Substitutions in a minibinder against a phage head-tail connector protein

The target was a phage head-tail connector protein from Oscillospiraceae: MAVALANVKTALGISASVYDVELTALIASAEADLKLSGIVVYEATDPLIVTAVTAYCQANRGTDVDKRQKYAEMYKAQKRNLMLASEYTEVVVEA

The starting design was a 65-residue minibinder: DDDDDVVEAAEEAIRAFEESDDDDDDDAIIFAFSVAQLIALRAPRRLRERIWSKVLAAIERRRRR

A model of the two together, with the target as the first chain:
């Protein structure tokens, strides 16, 4: 279930390793947030998951407040779509 | 054929990305996000993987120009 750092870096167009520690922490935070929303069934290479994690990373790094807000909205919209898709959420026993 | 429509839509999006004069890293992310939405809604899993690899290749080509 862990999204690979390399996949996020490729989507971001980043080859430098200077960001690896920051991105690793943000990827973990993004997956924790997805899990809290019930998005627990996914392949680490799924484009919808990779792009959501990437948007989360951009929403929480960088210095441009307007761009970070844009990425936060992109993440929120993607997460909403994933929450509605049964293949990404387990039908958890709620008894 | 829905599969051909999805491939053509994705290739059109890739072509538009490659023709853009904008080299902003944000444009690459927005491009990737829009194609991911397209293939999630319209493509079977096998086709998603193929289209996604083309998206990543286009981003790499942009980075080299």
């Amino acid at each position: 279930m862990a999204v690979a750092l390399a996949n996020v870096k490729t989507a971001l167009g980043i080859s430098a390793s200077v960001y690896d520690v920051e991105l690793t922490a943000l990827i973990a935070s993004a997956e924790a947030d997805l899990k809290l929303s019930g998005i627990v069934v996914y392949e680490a290479t799924d484009p919808l998951i990779v792009t959501a994690v990437t948007a989360y990373c951009q929403a929480n790094r960088g210095t441009d407040v307007d761009k970070r807000q844009k990425y936060a909205e992109m993440y929120k919209a993607q997460k909403r779509n994933l929450m509605l898709a049964s293949e990404y959420t387990e039908v958890v026993v709620e008894a | 054929d829905d599969d051909d429509d999805v491939v053509e839509a994705a290739e059109e999006a890739i072509r538009a990305f490659e023709e853009s004069d904008d080299d902003d890293d944000d444009d690459a992310i927005i491009f990737a996000f829009s194609v991911a939405q397209l293939i999630a809604l319209r493509a079977p899993r096998r086709l998603r993987e193929r289209i996604w690899s083309k998206v990543l290749a286009a981003i790499e080509r942009r980075r080299r120009r």

The site was mostly helical. The binder's second helix lay across target Leu12, Pro47, Thr51, Tyr71 and Met74, with its acidic end near target Lys67. Its third helix ran from target Glu43 past Pro47 to Thr10. All structures here, and every gain, loss or tie, were computed rather than measured. Each round altered the working design, the best binder so far, and substitutions always name binder residues.

Round 1 tried Trp52Val, replacing a ring that rested on target Pro47 and Thr51. The substitution tended to worsen predicted binding and was dropped. No reliable complex emerged, but valine was probably too short to cover this patch.

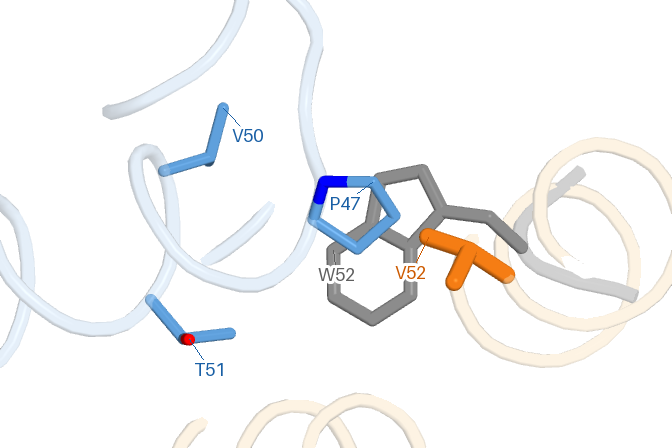
Trp52Val is overlaid on the earlier pose beside target Pro47, Val50 and Thr51, with the old side chain gray, the new one orange and target residues blue. Only one of the repeated predictions is pictured each time, with dashes for its possible hydrogen bonds; the text follows the consensus of the predictions, so the two can differ.

Round 2 combined Ala43Leu + Glu49Gln + Trp52Phe. The alanine had no stable contact, the glutamate sat near target Glu43, and the tryptophan covered target Pro47 and Thr51. The binder was now predicted to bind more readily, and all three were carried forward. The leucine made no lasting contact, the glutamine grazed target Glu43 and Thr45, and the phenylalanine added target Val50 to the ring's partners. Relieved charge repulsion or a better ring fit may have helped.

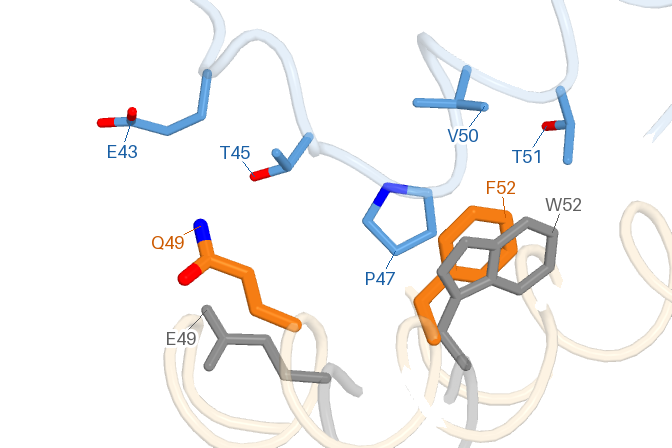
Trp52Phe and Glu49Gln are shown with target Glu43, Thr45, Pro47, Val50 and Thr51.

Round 3 tested Arg48Gln, where arginine formed a salt bridge with target Glu87. In this binder, the substitution hardly altered modelled binding and was not kept. Glutamine only brushed target Pro47, suggesting that the bridge was dispensable.

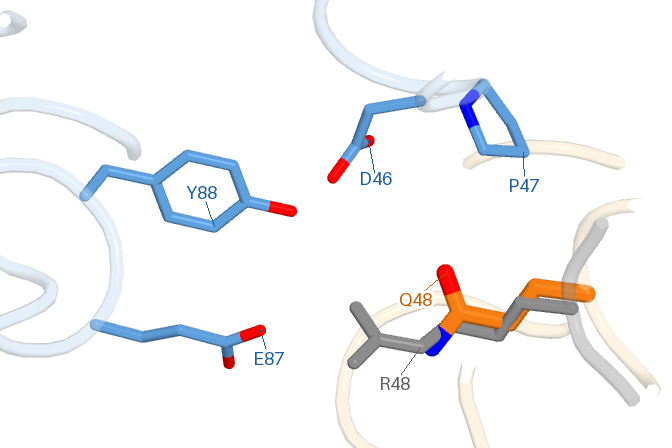
Arg48Gln is shown with target Pro47 and Glu87.

Round 4 brought Arg45Gln + Arg48Glu + Glu60Gly. The arginines had paired with target Glu43 and Glu87, respectively, and the glutamate had hydrogen-bonded to target Thr10. Once these were in the sequence, predicted affinity was lower, and they were discarded. Both bridges and the hydrogen bond disappeared. Binder Glu48 touched target Pro47 but sat near Asp46, where like charges probably repelled.

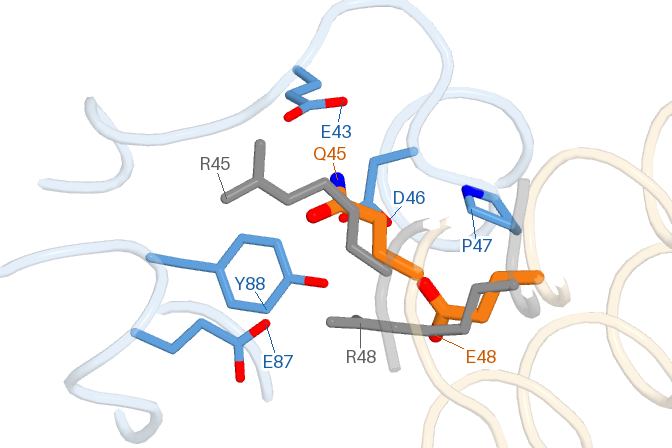
Arg48Glu and Arg45Gln are shown with target Glu43, Asp46 and Glu87.

Round 5 tried Ile29Trp + Ile59Ser + Glu60Ser. Binder Ile29 had nestled among target Leu12, Thr54, Gln58 and Tyr71, while the other two met target Thr10. Following these substitutions, the binder was expected to bind less tightly, so the working design stood. Tryptophan reached target Ala55 but left Leu12 and Gln58, perhaps too bulky for that spot. Binder Ser59 hydrogen-bonded to the backbone of target Ala11, while the other serine touched Thr10 without a hydrogen bond.

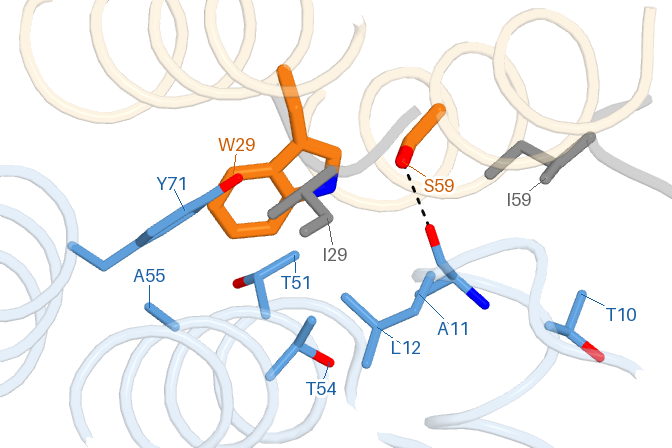
Ile29Trp and Ile59Ser are shown with target Ala11, Leu12, Ala55 and Tyr71.

Round 6 took up Leu56Ile, at a leucine lying against target Asn7 and Thr10. It tended to worsen computed binding and was rejected. Isoleucine kept both partners, and contacts were added elsewhere, so the contacts did not explain the loss.

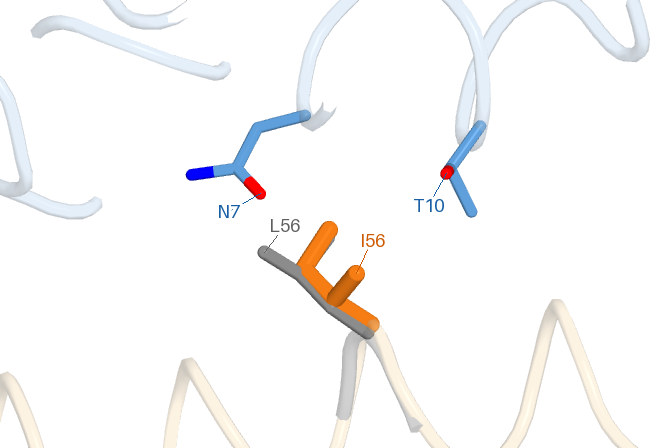
Leu56Ile is shown with target Asn7 and Thr10.

Round 7 made Glu60Arg, replacing the glutamate hydrogen-bonded to target Thr10. The binder was now predicted to bind less readily, so glutamate stayed. Arginine scarcely reached the threonine, and links to target Asn7, Lys70 and Gln78 vanished elsewhere, suggesting that the binder had shifted.

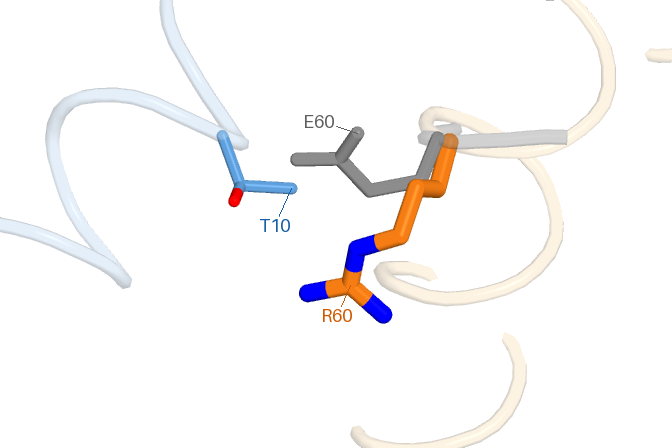
Glu60Arg is shown with target Thr10.

Round 8 joined Ala32Leu + Arg48Ile + Arg63Ser. The alanine had grazed target Thr51, binder Arg48 had paired with target Glu87, and binder Arg63 had met target Gly13 and the Thr10 backbone. In this binder, the trio sharply reduced predicted binding and was dropped. No dependable pose remained, leaving crowding by leucine or the loss of the backbone hydrogen bond as guesses.

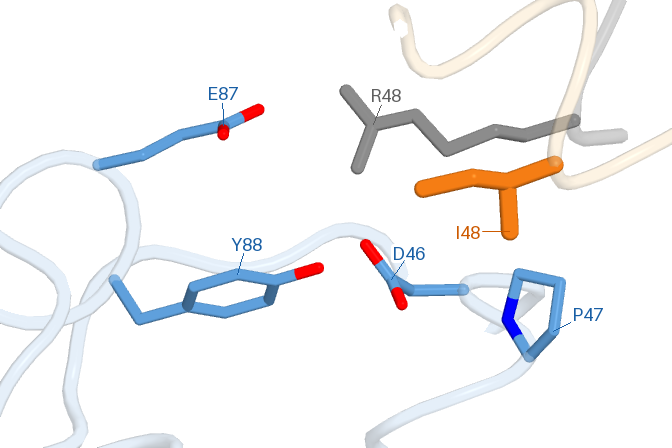
Arg48Ile is shown with target Asp46, Pro47 and Glu87.

Round 9 tested Ile30Val + Phe52Trp + Ile59Val. In order, the old residues had skimmed target Lys70, covered Pro47, Val50 and Thr51, and leaned on Thr10. Once these were in place, computed affinity was much lower, and none was kept. Binder Val30 reached target Met74, but tryptophan missed target Val50 and binder Val59 had no stable partner. Poorer packing along the third helix was a plausible cause.

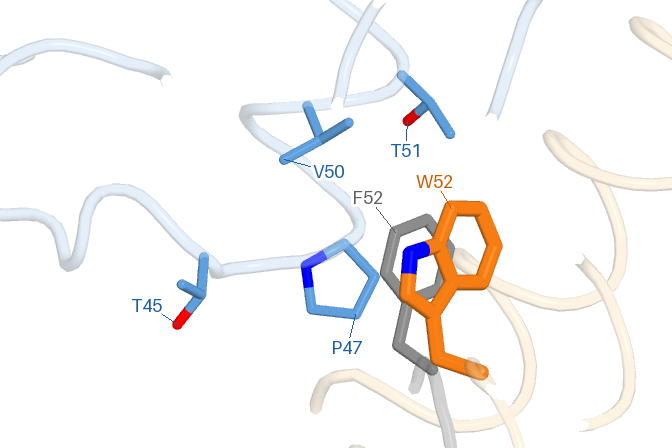
Phe52Trp is shown with target Pro47, Val50 and Thr51.

Round 10 tried Ile29Val + Phe33Leu + Gln49Arg. The isoleucine had sat by target Leu12 and Thr54, the phenylalanine on Thr51, Met74 and Gln78, and the glutamine loosely by Glu43 and Thr45. Following the change, the binder was expected to hold less tightly, and the working design remained. Arginine gained a salt bridge to target Glu43 and a hydrogen bond to Thr45. However, valine lost target Thr54 and leucine traded Gln78 for Ala55, which may have outweighed those gains.

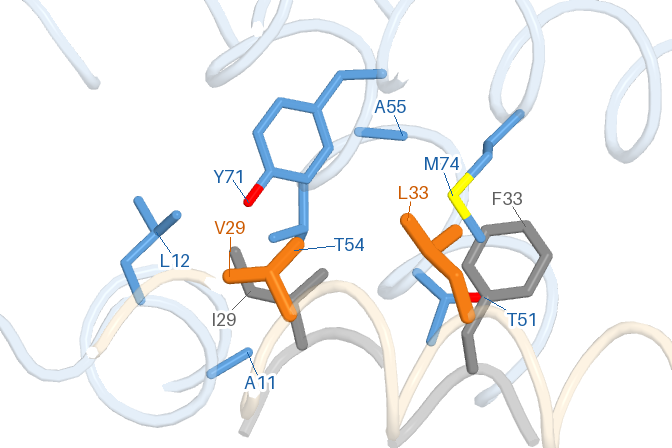
Ile29Val and Phe33Leu are shown with target Leu12, Thr54, Ala55 and Met74.

Round 11 brought Ile30Val + Ala36Val + Ile59Phe, at residues that had respectively skimmed target Lys70, rested on Pro47 and leaned on Thr10. The set greatly worsened modelled binding and was discarded. The binder could not be placed reliably, though either enlarged side chain might have crowded the interface.

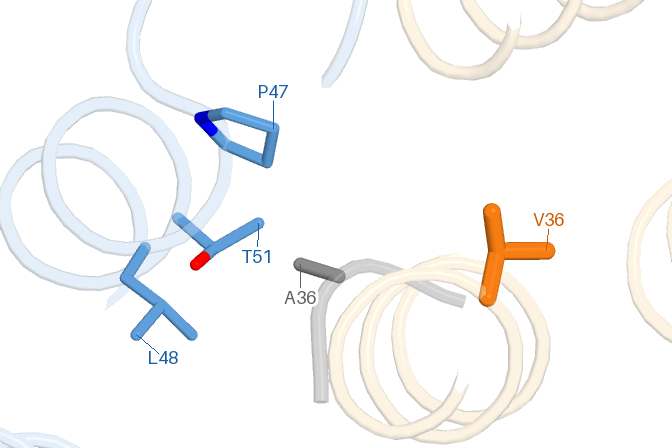
Ala36Val is overlaid on the earlier pose beside target Pro47, Leu48 and Thr51.

Round 12 combined Leu41Gly + Gln49Val + Leu56Trp. The first leucine, in a loop, had touched target Glu87, the glutamine had grazed Glu43 and Thr45, and the second leucine had met Asn7 and Thr10. The binder was now predicted to bind less readily, and the set was dropped. Glycine lost its contact and valine only brushed target Pro47. Tryptophan added target Ala11 and Val50 but perhaps displaced its neighbours, since binder Phe52 and Ile59 lost target Val50 and Thr10, respectively.

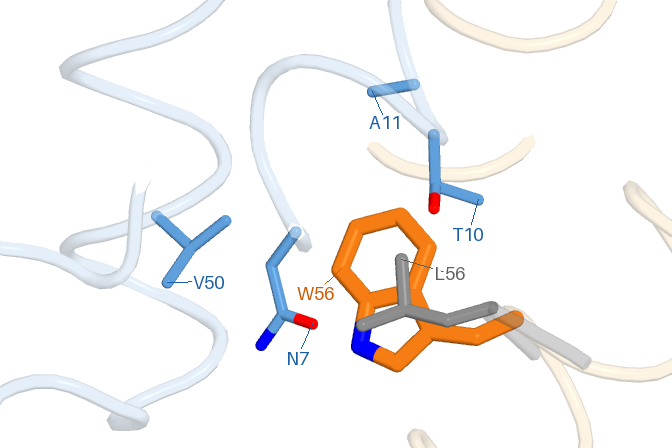
Leu56Trp is shown with target Asn7, Thr10, Ala11 and Val50.

Round 13 tested Arg48Val, at the arginine paired with target Glu87. In this binder, it left predicted binding about the same, so arginine stayed. Valine settled against target Pro47, and the salt bridge again seemed optional.

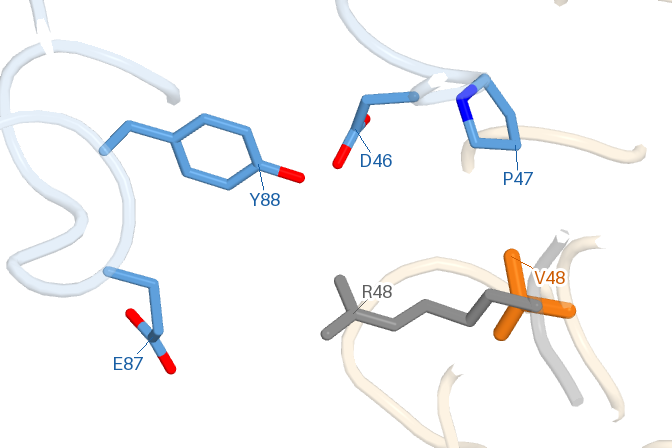
Arg48Val is shown with target Pro47 and Glu87.

Round 14 made Asp26Glu + Ile29Leu + Ala32Val. The aspartate had bonded to target Lys70 and Tyr71, the isoleucine had lain by Leu12, and the alanine had grazed Thr51. Once these were in the sequence, expected affinity was lower, and they were rejected. Glutamate paired with target Lys67 and Lys70 but lost Tyr71, leucine left Leu12, and valine pressed on Ala11 and Thr51. The added bulk may have unseated the second helix.

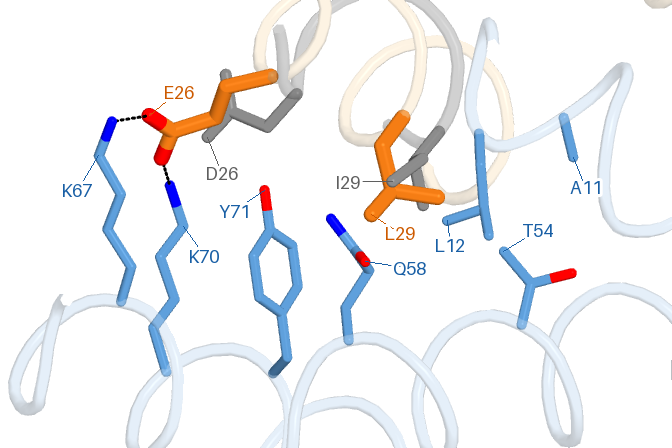
Ile29Leu and Asp26Glu are shown with target Leu12, Lys67, Lys70 and Tyr71.

Round 15 tried Ile29Pro, where isoleucine touched target Leu12, Thr54, Gln58 and Tyr71. Following this substitution, the binder was predicted to bind far more tightly and became the working design. Proline sat against target Ala11, Leu12 and Tyr71. Binder Ala36, Leu56 and Arg63 gained target Thr51, Ala11 and Ile14, respectively, although binder Glu60 left target Thr10. Proline often breaks helices but is tolerated near their starts, and here its compact, rigid ring may have let both helices settle closer.

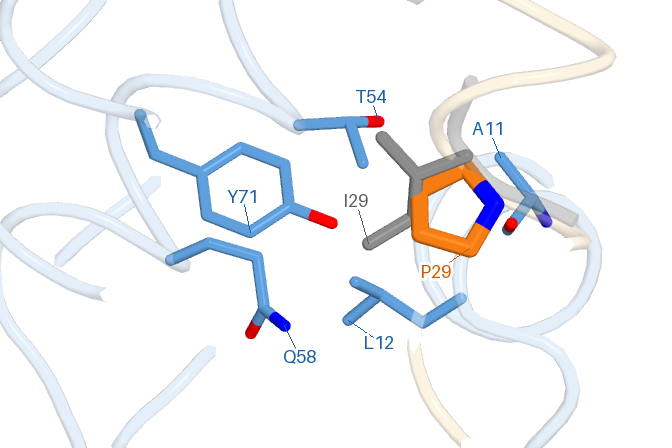
Ile29Pro is shown with target Ala11, Leu12, Thr54, Gln58 and Tyr71.

Round 16 took up Phe33Val, at the ring spanning target Thr51, Met74 and Gln78. It tended to worsen computed binding and was dropped. Valine kept the first two partners but was apparently too short for the third, and binder Arg63 lost target Ile14.

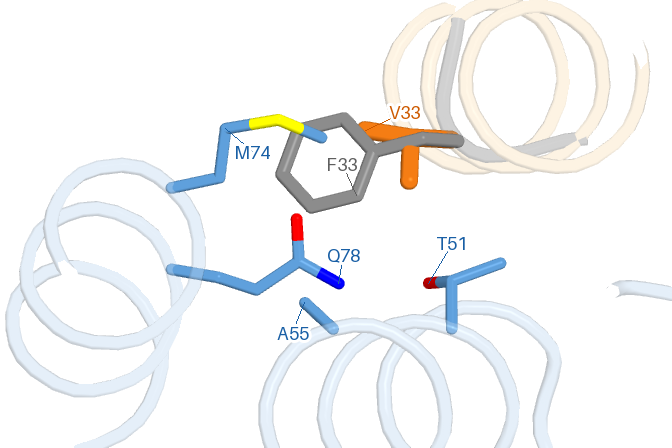
Phe33Val is shown with target Thr51, Met74 and Gln78.

Round 17 joined Ile30Glu + Ala32Leu + Gln37Ile. The isoleucine had skimmed target Lys70 and Tyr71, the alanine had brushed Ala11 and Thr51, and the glutamine had hydrogen-bonded to Gln78. The binder was now predicted to bind far less readily, and the set was discarded. As in round 8, which shared Ala32Leu, no trustworthy pose emerged. That hinted at limited room there, though the substitution was never tested alone.

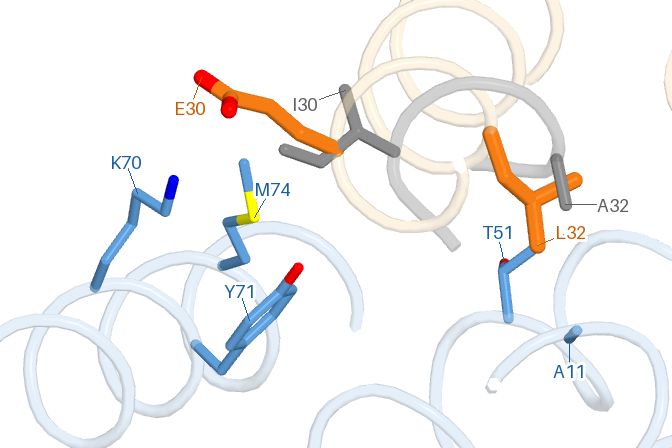
Ile30Glu and Ala32Leu are shown with target Ala11, Thr51, Lys70 and Tyr71.

The best design came from round 15 and carried Ile29Pro + Ala43Leu + Glu49Gln + Trp52Phe. It had a confidently modelled interface and far better predicted binding than the start.

Its sequence was: DDDDDVVEAAEEAIRAFEESDDDDDDDAPIFAFSVAQLIALRLPRRLRQRIFSKVLAAIERRRRR

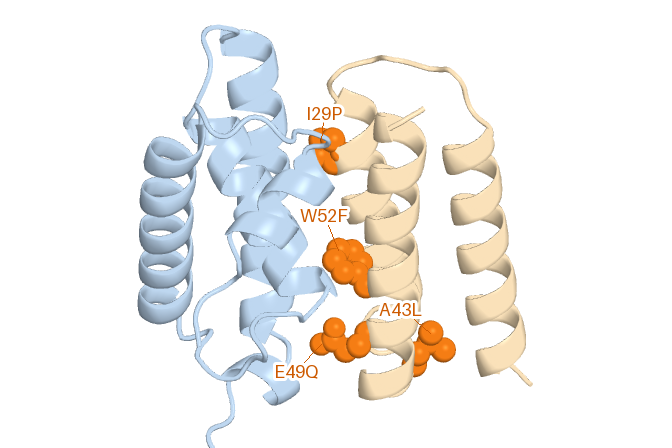
The final complex is shown with the target pale blue, the binder pale orange and side chains that differ from the start as orange spheres.

The predictions favored a closely fitted nonpolar core. On the binder, that meant proline at 29 against target Ala11, Leu12 and Tyr71, phenylalanine at 33 across target Thr51, Met74 and Gln78, and an aromatic ring at 52, with phenylalanine reaching target Val50 as well as Pro47 and Thr51. Leucine was preferred to isoleucine at 56. Around that core, the best binder placed Asp26 by target Lys67 and Lys70, Gln37 by target Gln78, and neutral Gln49 by target Glu43, while position 48 tolerated glutamine or valine.

The predictions disfavored shrinking either aromatic residue to valine or putting arginine at binder position 60. Less certainly, because the evidence came from combined substitutions, they also disfavored extra bulk at 29, 32 or 36, replacing the isoleucine at 59, and negative charge facing target Glu43 or Asp46.